# A nanobody against ribosomal protein L7ae

The target is the 50S ribosomal protein L7ae from Tumebacillus: MNDGRIYNLLGLAMRAGALTAGNDACMSSVRSGKAALAVIASDTGGNAKKKYADKCKHYGVPLVELGTKDSLGHAVGKAQNAILVLTDRGFAHRILQLTGENIGGEAH

The starting nanobody, numbered sequentially along its chain, is: QVQLVESGGGLAQAGGSLRLSCAASGRDFSIGLMAWFRQPPGKEREFVAAGFEPLGITYYADSVKGRFTISRDNAKNTVYLQMNSLKPEDTAVYYCAASPLISSNIGKRLDYWGQGTQVTVSS

Folding the sequences together gives this model.
């Protein structure tokens, strides 16, 4: 499992100006077409997840559920953060690629 | 109502090929995850292949890498699994699965599943 690589990429994207955090800014990026990928914490409330799922679908933005508010916050230099948006397609592609490596995770 | 309907299964000889199709209705999956899983006789369901859109990223289980290819026709809302160089151990019920949004790396199950199509590969 390479969750550390994902969190490092999130930190790099933040420093490169390719990442938006916070509810209003992320929603604006999704609506404006700037969002290449949205990332929502697994422990985000159900209503908020539904809101972002509906908006991301409407505006053609891929959405992944990843980590917790604590882990996403830490990766971008905050205490907590429920939602992130990648605005760079290169970062978005690499992060999405890494999240997909765990689809086949199997418990016997 | 979202429905996934698999087709294209059947009997094949070892070394042969089959192409599975999964037609989705009730929702557009042109953005999101579509995947194939299989359940061999007497075993738990296992991952086969997945595609993420719009970035075109694909993943394969090691056991099928180089032999199977996942692809999509978004105009038909359909995902395909081209299965080449079939082996008897590929015998399984193959399931199409989809999620409009991706929660793959945290152990979450996919939201929608088809009923499955039988693939049998004889020696």
């Amino acid at each position: 499992m390479n969750d550390g690589r994902i969190y490092n990429l999130l930190g790099l994207a933040m420093r490169a100006g390719a990442l938006t955090a916070g509810n209003d800014a992320c929603m604006s990026s999704v609506r404006s077409g700037k969002a290449a990928l949205a990332v929502i914490a697994s422990d985000t409330g159900g209503n908020a997840k539904k809101k972002y799922a509906d908006k991301c679908k409407h505006y053609g933005v891929p959405l992944v559920e990843l980590g917790t508010k604590d882990s996403l916050g830490h990766a971008v230099g905050k205490a907590q953060n429920a939602i992130l948006v990648l605005t760079d397609r290169g970062f978005a592609h690499r992060i999405l690629q890494l999240t997909g490596e765990n689809i086949g995770g199997e418990a016997h | 109502q979202v429905q996934l309907v698999e087709s294209g299964g059947g009997l094949a000889q070892a070394g042969g090929s089959l192409r599975l199709s999964c037609a989705a209705s009730g929702r557009d999956f042109s953005i999101g995850l579509m995947a194939w899983f299989r359940q061999p006789p007497g075993k738990e369901r296992e991952f086969v292949a997945a595609g993420f859109e719009p970035l075109g990223i694909t993943y394969y289980a090691d056991s099928v890498k180089g032999r199977f290819t996942i692809s999509r026709d978004n105009a038909k809302n359909t995902v395909y699994l081209q299965m080449n160089s079939l082996k008897p151990e590929d015998t399984a019920v193959y399931y199409c699965a989809a999620s409009p949004l991706i929660s793959s790396n945290i152990g979450k199950r996919l939201d929608y599943w088809g009923q499955g199509t039988q693939v049998t590969v004889s020696s």

All structures and binding outcomes here are computed predictions, not laboratory measurements.

## CDR3 and the target's strand

With L101I+S103D in the nanobody's CDR3, predicted affinity decreases. In the starting design, which serves as the template, Leu101 rests against target Leu63 and Ser103 against target Glu65. The variant cannot be placed reliably, so its contacts are unknown. An aspartate beside Glu65 could cause charge repulsion, but the effects of the two substitutions cannot be separated.

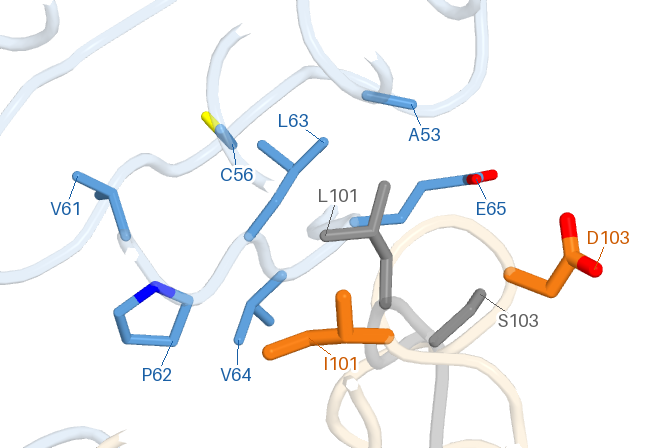
L101I+S103D near target Leu63 and Glu65, with old side chains in gray, new ones in orange and target residues in blue. Each close-up shows one of several predicted models, with close polar atoms joined by dashes; the text goes by what most predictions agree on, which may be fewer bonds.

## CDR2 and the target's helix

L55Y is predicted to strengthen binding. Leu55 in CDR2 lies against Ala92, His93 and Leu96 of a target helix. Tyrosine keeps these contacts, reaches target Arg89 and hydrogen-bonds to the backbone of target Ala36. The site apparently suits a ring that covers more of the helix and ends in a polar group. This variant becomes the template.

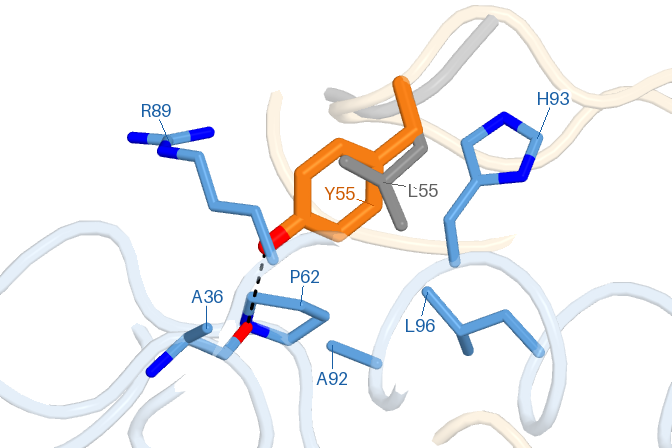
L55Y with target Ala36, Arg89, Ala92, His93 and Leu96.

Predicted affinity increases with I57L, which is carried forward. Both isomers contact target His93, Leu96 and Gln97, so the local contacts do not explain the gain. Elsewhere, binder Ala50 and Ile102 now meet target Ile103, and binder Ser104 gains a backbone hydrogen bond to target Asn102. Moving the side chain's branch point may let the whole nanobody settle differently.

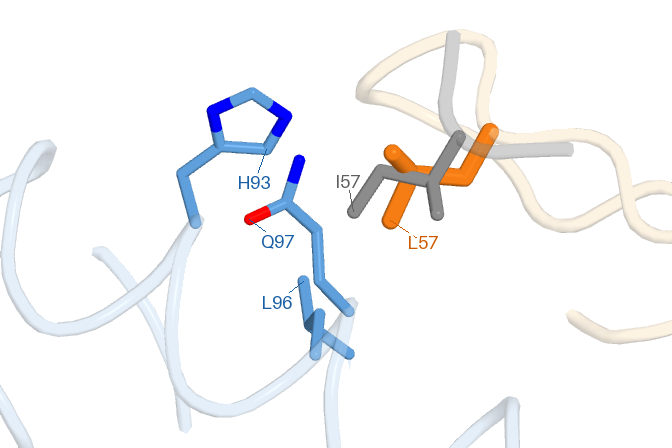
I57L beside target His93, Leu96 and Gln97.

## CDR3 between strand and helix

P100S+I102V is predicted to weaken binding greatly. Binder Pro100 touches target Ala53, whereas serine finds no lasting partner. Binder Ile102 forms backbone hydrogen bonds with target Leu63 and Glu65 and leans on Thr99 and Ile103, but valine only grazes the strand. Binder Ala50 and Tyr59 also lose target Ile103. On this template, the pair seems to loosen the loop's backbone pairing.

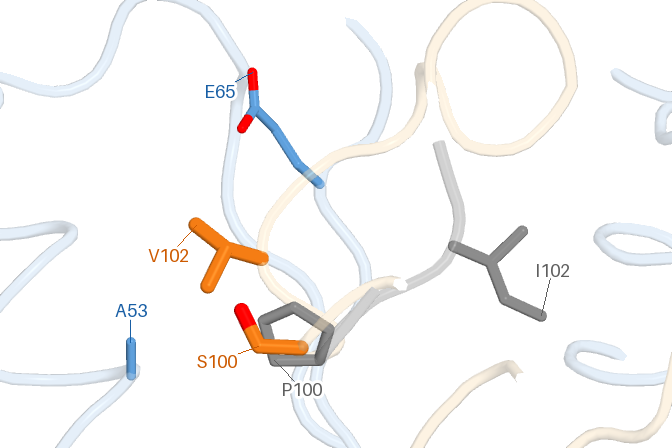
P100S+I102V near target Ala53 and Glu65, with the old binder superimposed on the new pose.

The variant P54A+L101I+S104A is more likely to bind, by the model, and becomes the template. In CDR2, Ala54 keeps the proline's contact with target Pro62, while in CDR3 position 101 shifts from target Leu63 to Glu65. Ala104 gives up the serine's hydrogen bonds from its side chain to Glu65 and from its backbone to Asn102. It retains the backbone pairing with Glu65 and nestles among target Val64, Leu66 and Thr99, a largely nonpolar setting suited to a methyl group. Binder Asp28 also gains a salt bridge to target Lys57. No single substitution can take the credit.

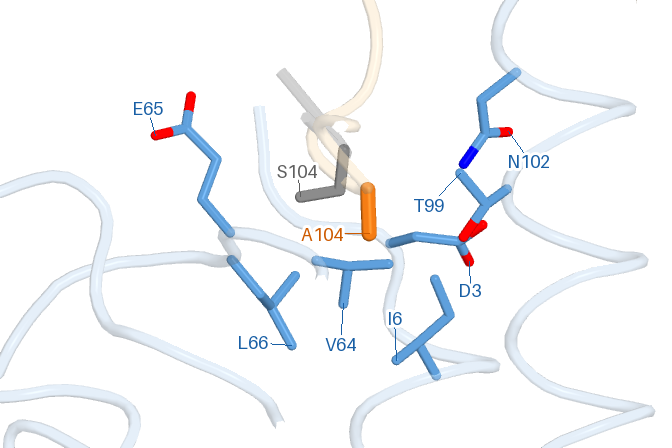
S104A among target Val64, Glu65, Leu66 and Thr99.

## CDR1 and the flank of CDR3

I31S+N105R lowers predicted affinity. Ile31 in CDR1 lies against target Ala53 and Lys57, while serine only brushes Lys57. Asn105 in CDR3 hydrogen-bonds to target Ser42 and the Gly67 backbone and rests on Leu66. Arginine replaces these interactions with glancing contacts, so both positions lose their hold.

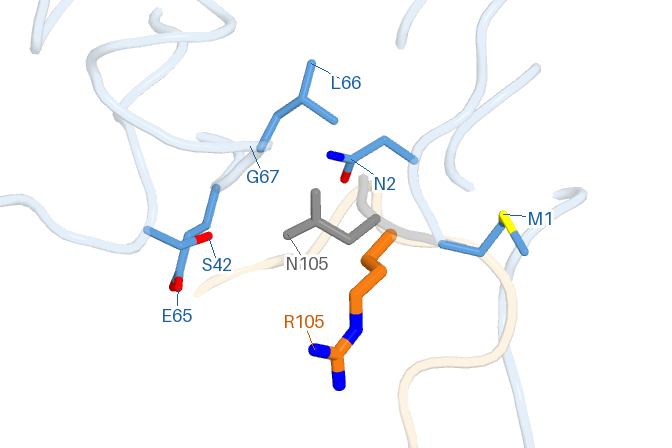
N105R near target Ser42, Leu66 and Gly67.

I31S alone leaves predicted affinity essentially unchanged, and the template keeps Ile31. Serine again loses target Ala53 and hardly reaches Lys57. These CDR1 contacts therefore appear dispensable, which points to Arg105 as the cause of the preceding decline.

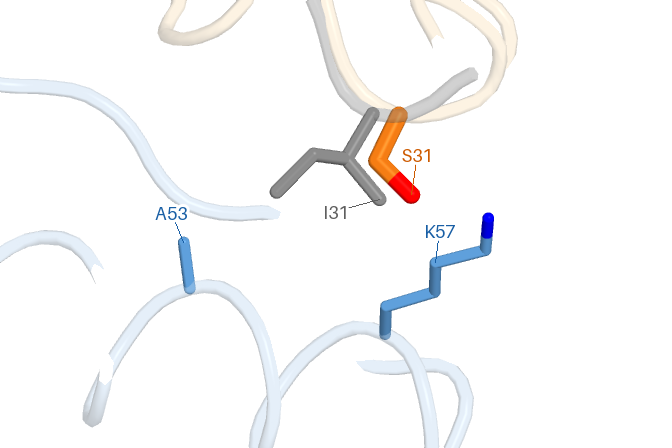
I31S beside target Ala53 and Lys57.

With I102V+N105R, the nanobody is less likely to bind, by the model. Val102 keeps the isoleucine's contact with target Val64 and its backbone pairing with Glu65, and adds Thr99. Arg105, however, again forfeits the hydrogen bonds to target Ser42 and Gly67, and neighboring Ile106 loses its backbone pairing with target Met1. The contacts implicate the arginine more than the valine.

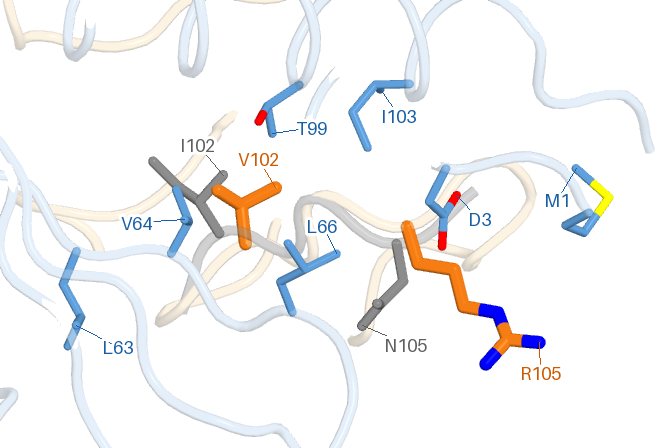
I102V+N105R with target Met1, Val64, Leu66 and Thr99.

## The strand, the helix and their adjoining loops

Predicted affinity decreases with I102P+S103Y. Pro102 preserves a backbone hydrogen bond with target Glu65 but loses the isoleucine's contact with Val64. Tyr103 lies against Glu65 as serine does, finding no new partner for its ring. Binder Phe52 also loses target Gly100 and Ile103. Proline is rigid and has no backbone NH to donate, so it may fit poorly along a strand, although the tyrosine could contribute too.

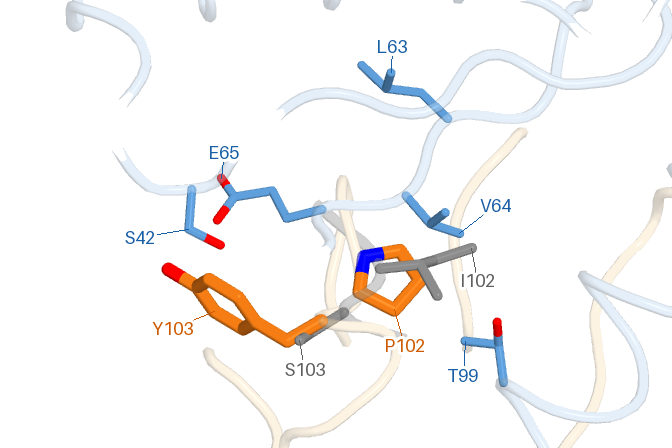
I102P+S103Y beside target Val64 and Glu65.

L57K+Y59L+I102F is predicted to weaken binding sharply. Lys57 in the binder trades leucine's nonpolar contacts with target His93 and Leu96 for a hydrogen bond to His93. Leu59 still touches target Gly100, and Phe102 keeps the strand contacts while reaching target Thr99 and Ile103. Meanwhile, binder Tyr55 loses its hydrogen bond to target Ala36. A charge on the helix's nonpolar face or crowding by the phenylalanine could each unsettle CDR2.

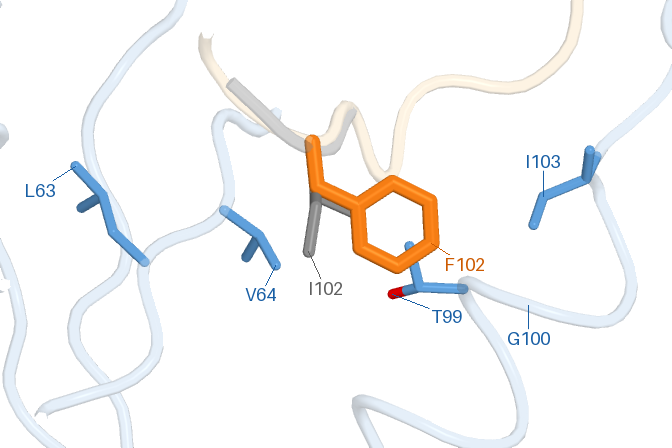
I102F among target Val64, Thr99 and Ile103.

N105R by itself reduces predicted affinity. The asparagine's hydrogen bonds to target Ser42 and Gly67 disappear, and arginine merely skims Met1, Glu65 and Leu66. Binder Ile101 and Ser103 also lose contact with target Glu65. This variant isolates the cost: a short amide apparently matches the spacing of partners that the long, charged side chain overshoots.

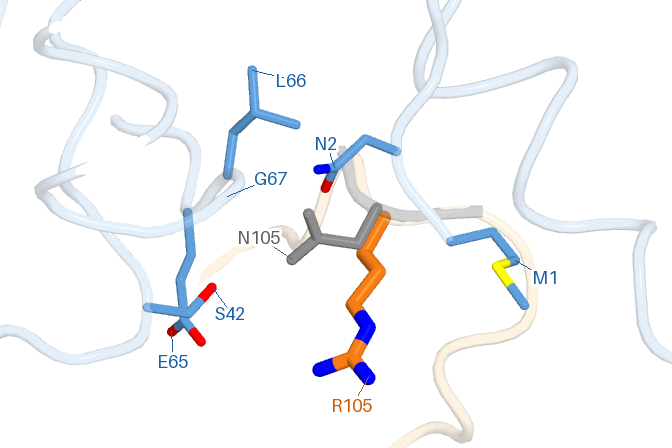
N105R with target Ser42, Glu65, Leu66 and Gly67.

For S30F+F52Y+Y55N, predicted affinity falls steeply. Phe30 in CDR1 makes fuller contact with target Lys57 than serine does, but the pose shifts and CDR2 loses much of its footing. Tyr52 keeps target Leu96 and hydrogen-bonds to its backbone, yet abandons the phenylalanine's contacts with Thr99, Gly100 and Ile103. Asn55 loses the bond to target Ala36 and nearly all contact with the helix. Given the earlier gain from L55Y, removing that ring is a plausible contributor.

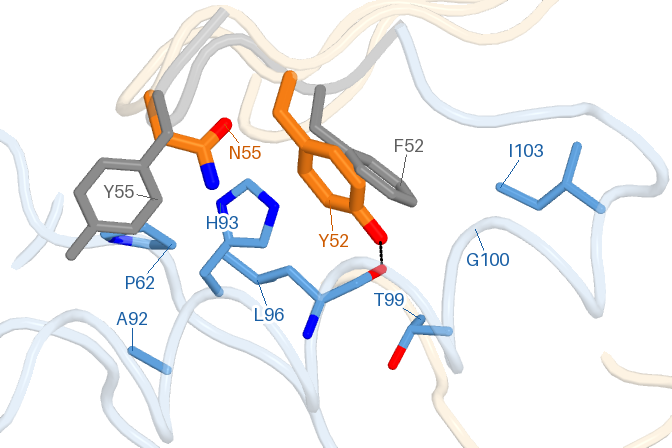
F52Y+Y55N along target Ala92, His93, Leu96, Thr99, Gly100 and Ile103.

A54Q+S103G+N105K makes the nanobody far less likely to bind, by the model. In the template, Ala54 touches target Pro62, Ser103 touches Glu65, and Asn105 bridges Ser42 and Gly67. No dependable pose emerges for the variant. Lysine may share arginine's difficulty at position 105, glycine may slacken CDR3, and glutamine may crowd Pro62, but these remain conjectures.

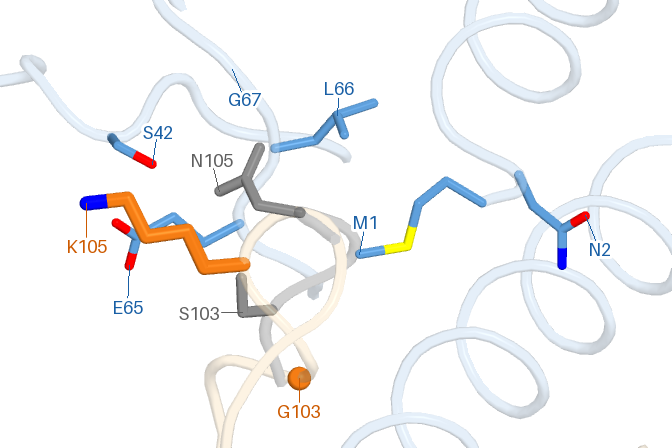
S103G+N105K near target Ser42, Glu65, Leu66 and Gly67.

## Nonpolar contacts across the CDRs

P100S+I102V, now applied to the template carrying Ala54, Ile101 and Ala104, is predicted to strengthen binding and is retained. Here binder Pro100 has no stable contact to lose, and serine lightly touches target Leu63. Val102 keeps target Val64 and the backbone pairing with Glu65, and adds Thr99 and Ile103. Binder Ile101 also reaches target Ala53. The same pair was strongly unfavorable earlier, so its effect depends on context; the intervening substitutions may have reseated CDR3 so that valine fits.

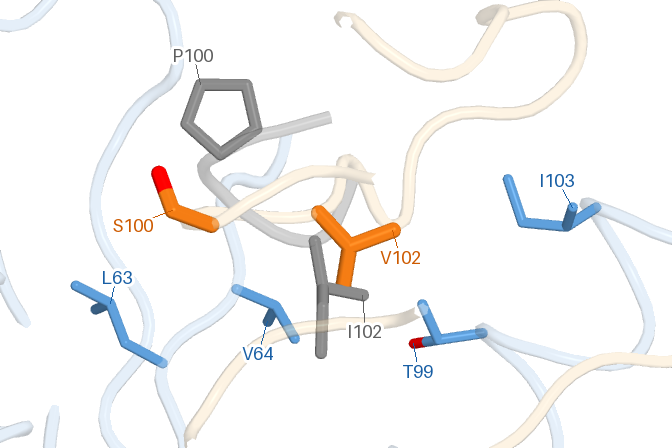
P100S+I102V with target Leu63, Val64, Thr99 and Ile103.

F52L causes a large decrease in predicted affinity. Phenylalanine and leucine both contact target Leu96, so the immediate contacts do not account for it. Nearby, binder Phe47 and Tyr59 lose target Gly104 and Gln97, respectively, and both move onto Ile103. The ring may brace its neighbors against the helix in a way leucine cannot.

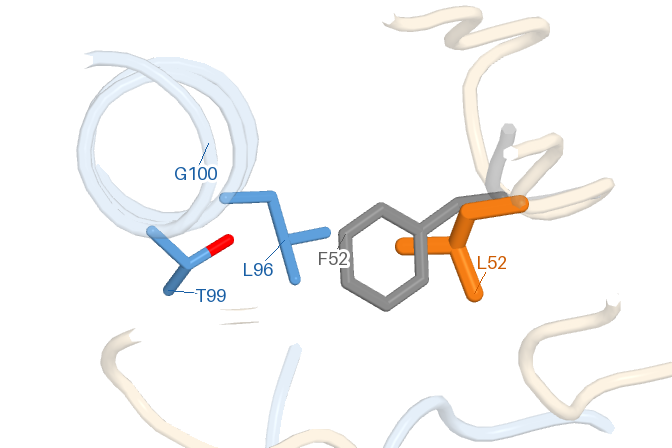
F52L beside target Leu96, Thr99 and Gly100.

I31S+N105R+I106L is predicted to weaken binding markedly. Binder Ser31 exchanges the isoleucine's contacts with target Cys56 and Lys57 for faint ones, and Arg105 once more loses target Ser42 and Gly67. Leu106 still touches target Met1 but gives up the backbone pairing with it, forming a backbone hydrogen bond to Asp3 instead. Binder Val102 also loses target Val64 and Thr99. The decline exceeds that of I31S+N105R, but the template has changed, so I106L cannot be singled out.

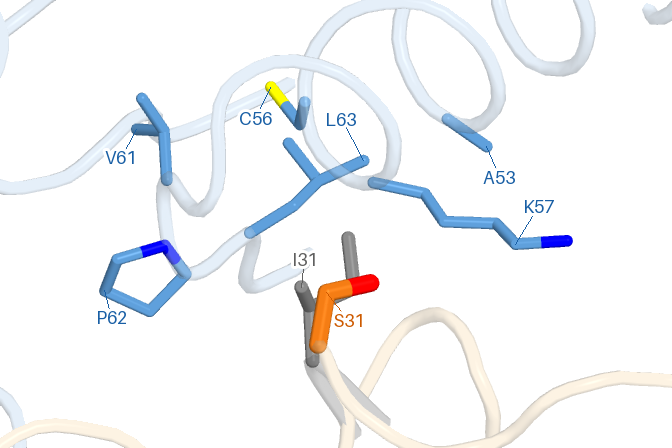
I31S near target Cys56, Lys57, Val61, Pro62 and Leu63.

## The assembled interface

The best design carries P54A+L55Y+I57L+P100S+L101I+I102V+S104A. It has a confidently modelled interface and far higher predicted affinity than the starting nanobody.

Its sequence is: QVQLVESGGGLAQAGGSLRLSCAASGRDFSIGLMAWFRQPPGKEREFVAAGFEAYGLTYYADSVKGRFTISRDNAKNTVYLQMNSLKPEDTAVYYCAASSIVSANIGKRLDYWGQGTQVTVSS

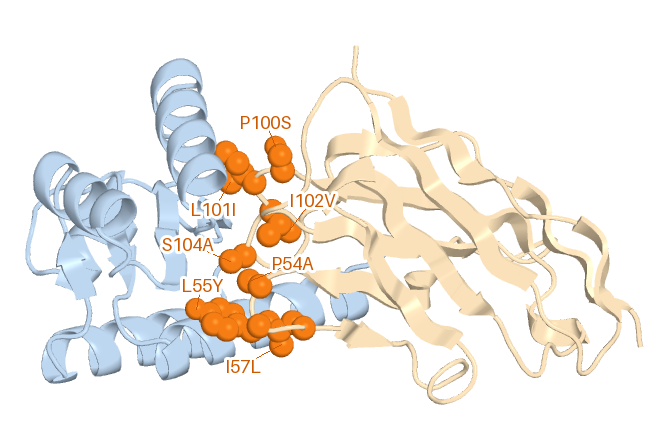
The final complex, with the target in pale blue, the binder in pale orange and side chains that differ from the start as orange spheres.

The predictions favor a binder that holds the target's helix and strand together. Against the helix around target Leu96, CDR2 does best with phenylalanine at position 52, leucine at 57 and a tyrosine at 55 that also reaches the Ala36 backbone. Along the strand, CDR3 pairs its backbone with target Glu65 through positions 102 and 104. Compact nonpolar side chains there, valine and alanine in the best design, fit against target Val64 and Thr99. Binder Asn105 supplies a short amide for target Ser42 and Gly67, while Ile31 in CDR1 appears to matter little.

The clearest substitutions to avoid are F52L and N105R. Charged residues at binder positions 57 and 103, proline or phenylalanine at 102, and loss of the ring at 55 are also suspect, though seen only in combination. The model favors P100S+I102V only on the template that already carries P54A+L101I+S104A, so CDR3 substitutions are best judged alongside their neighbors.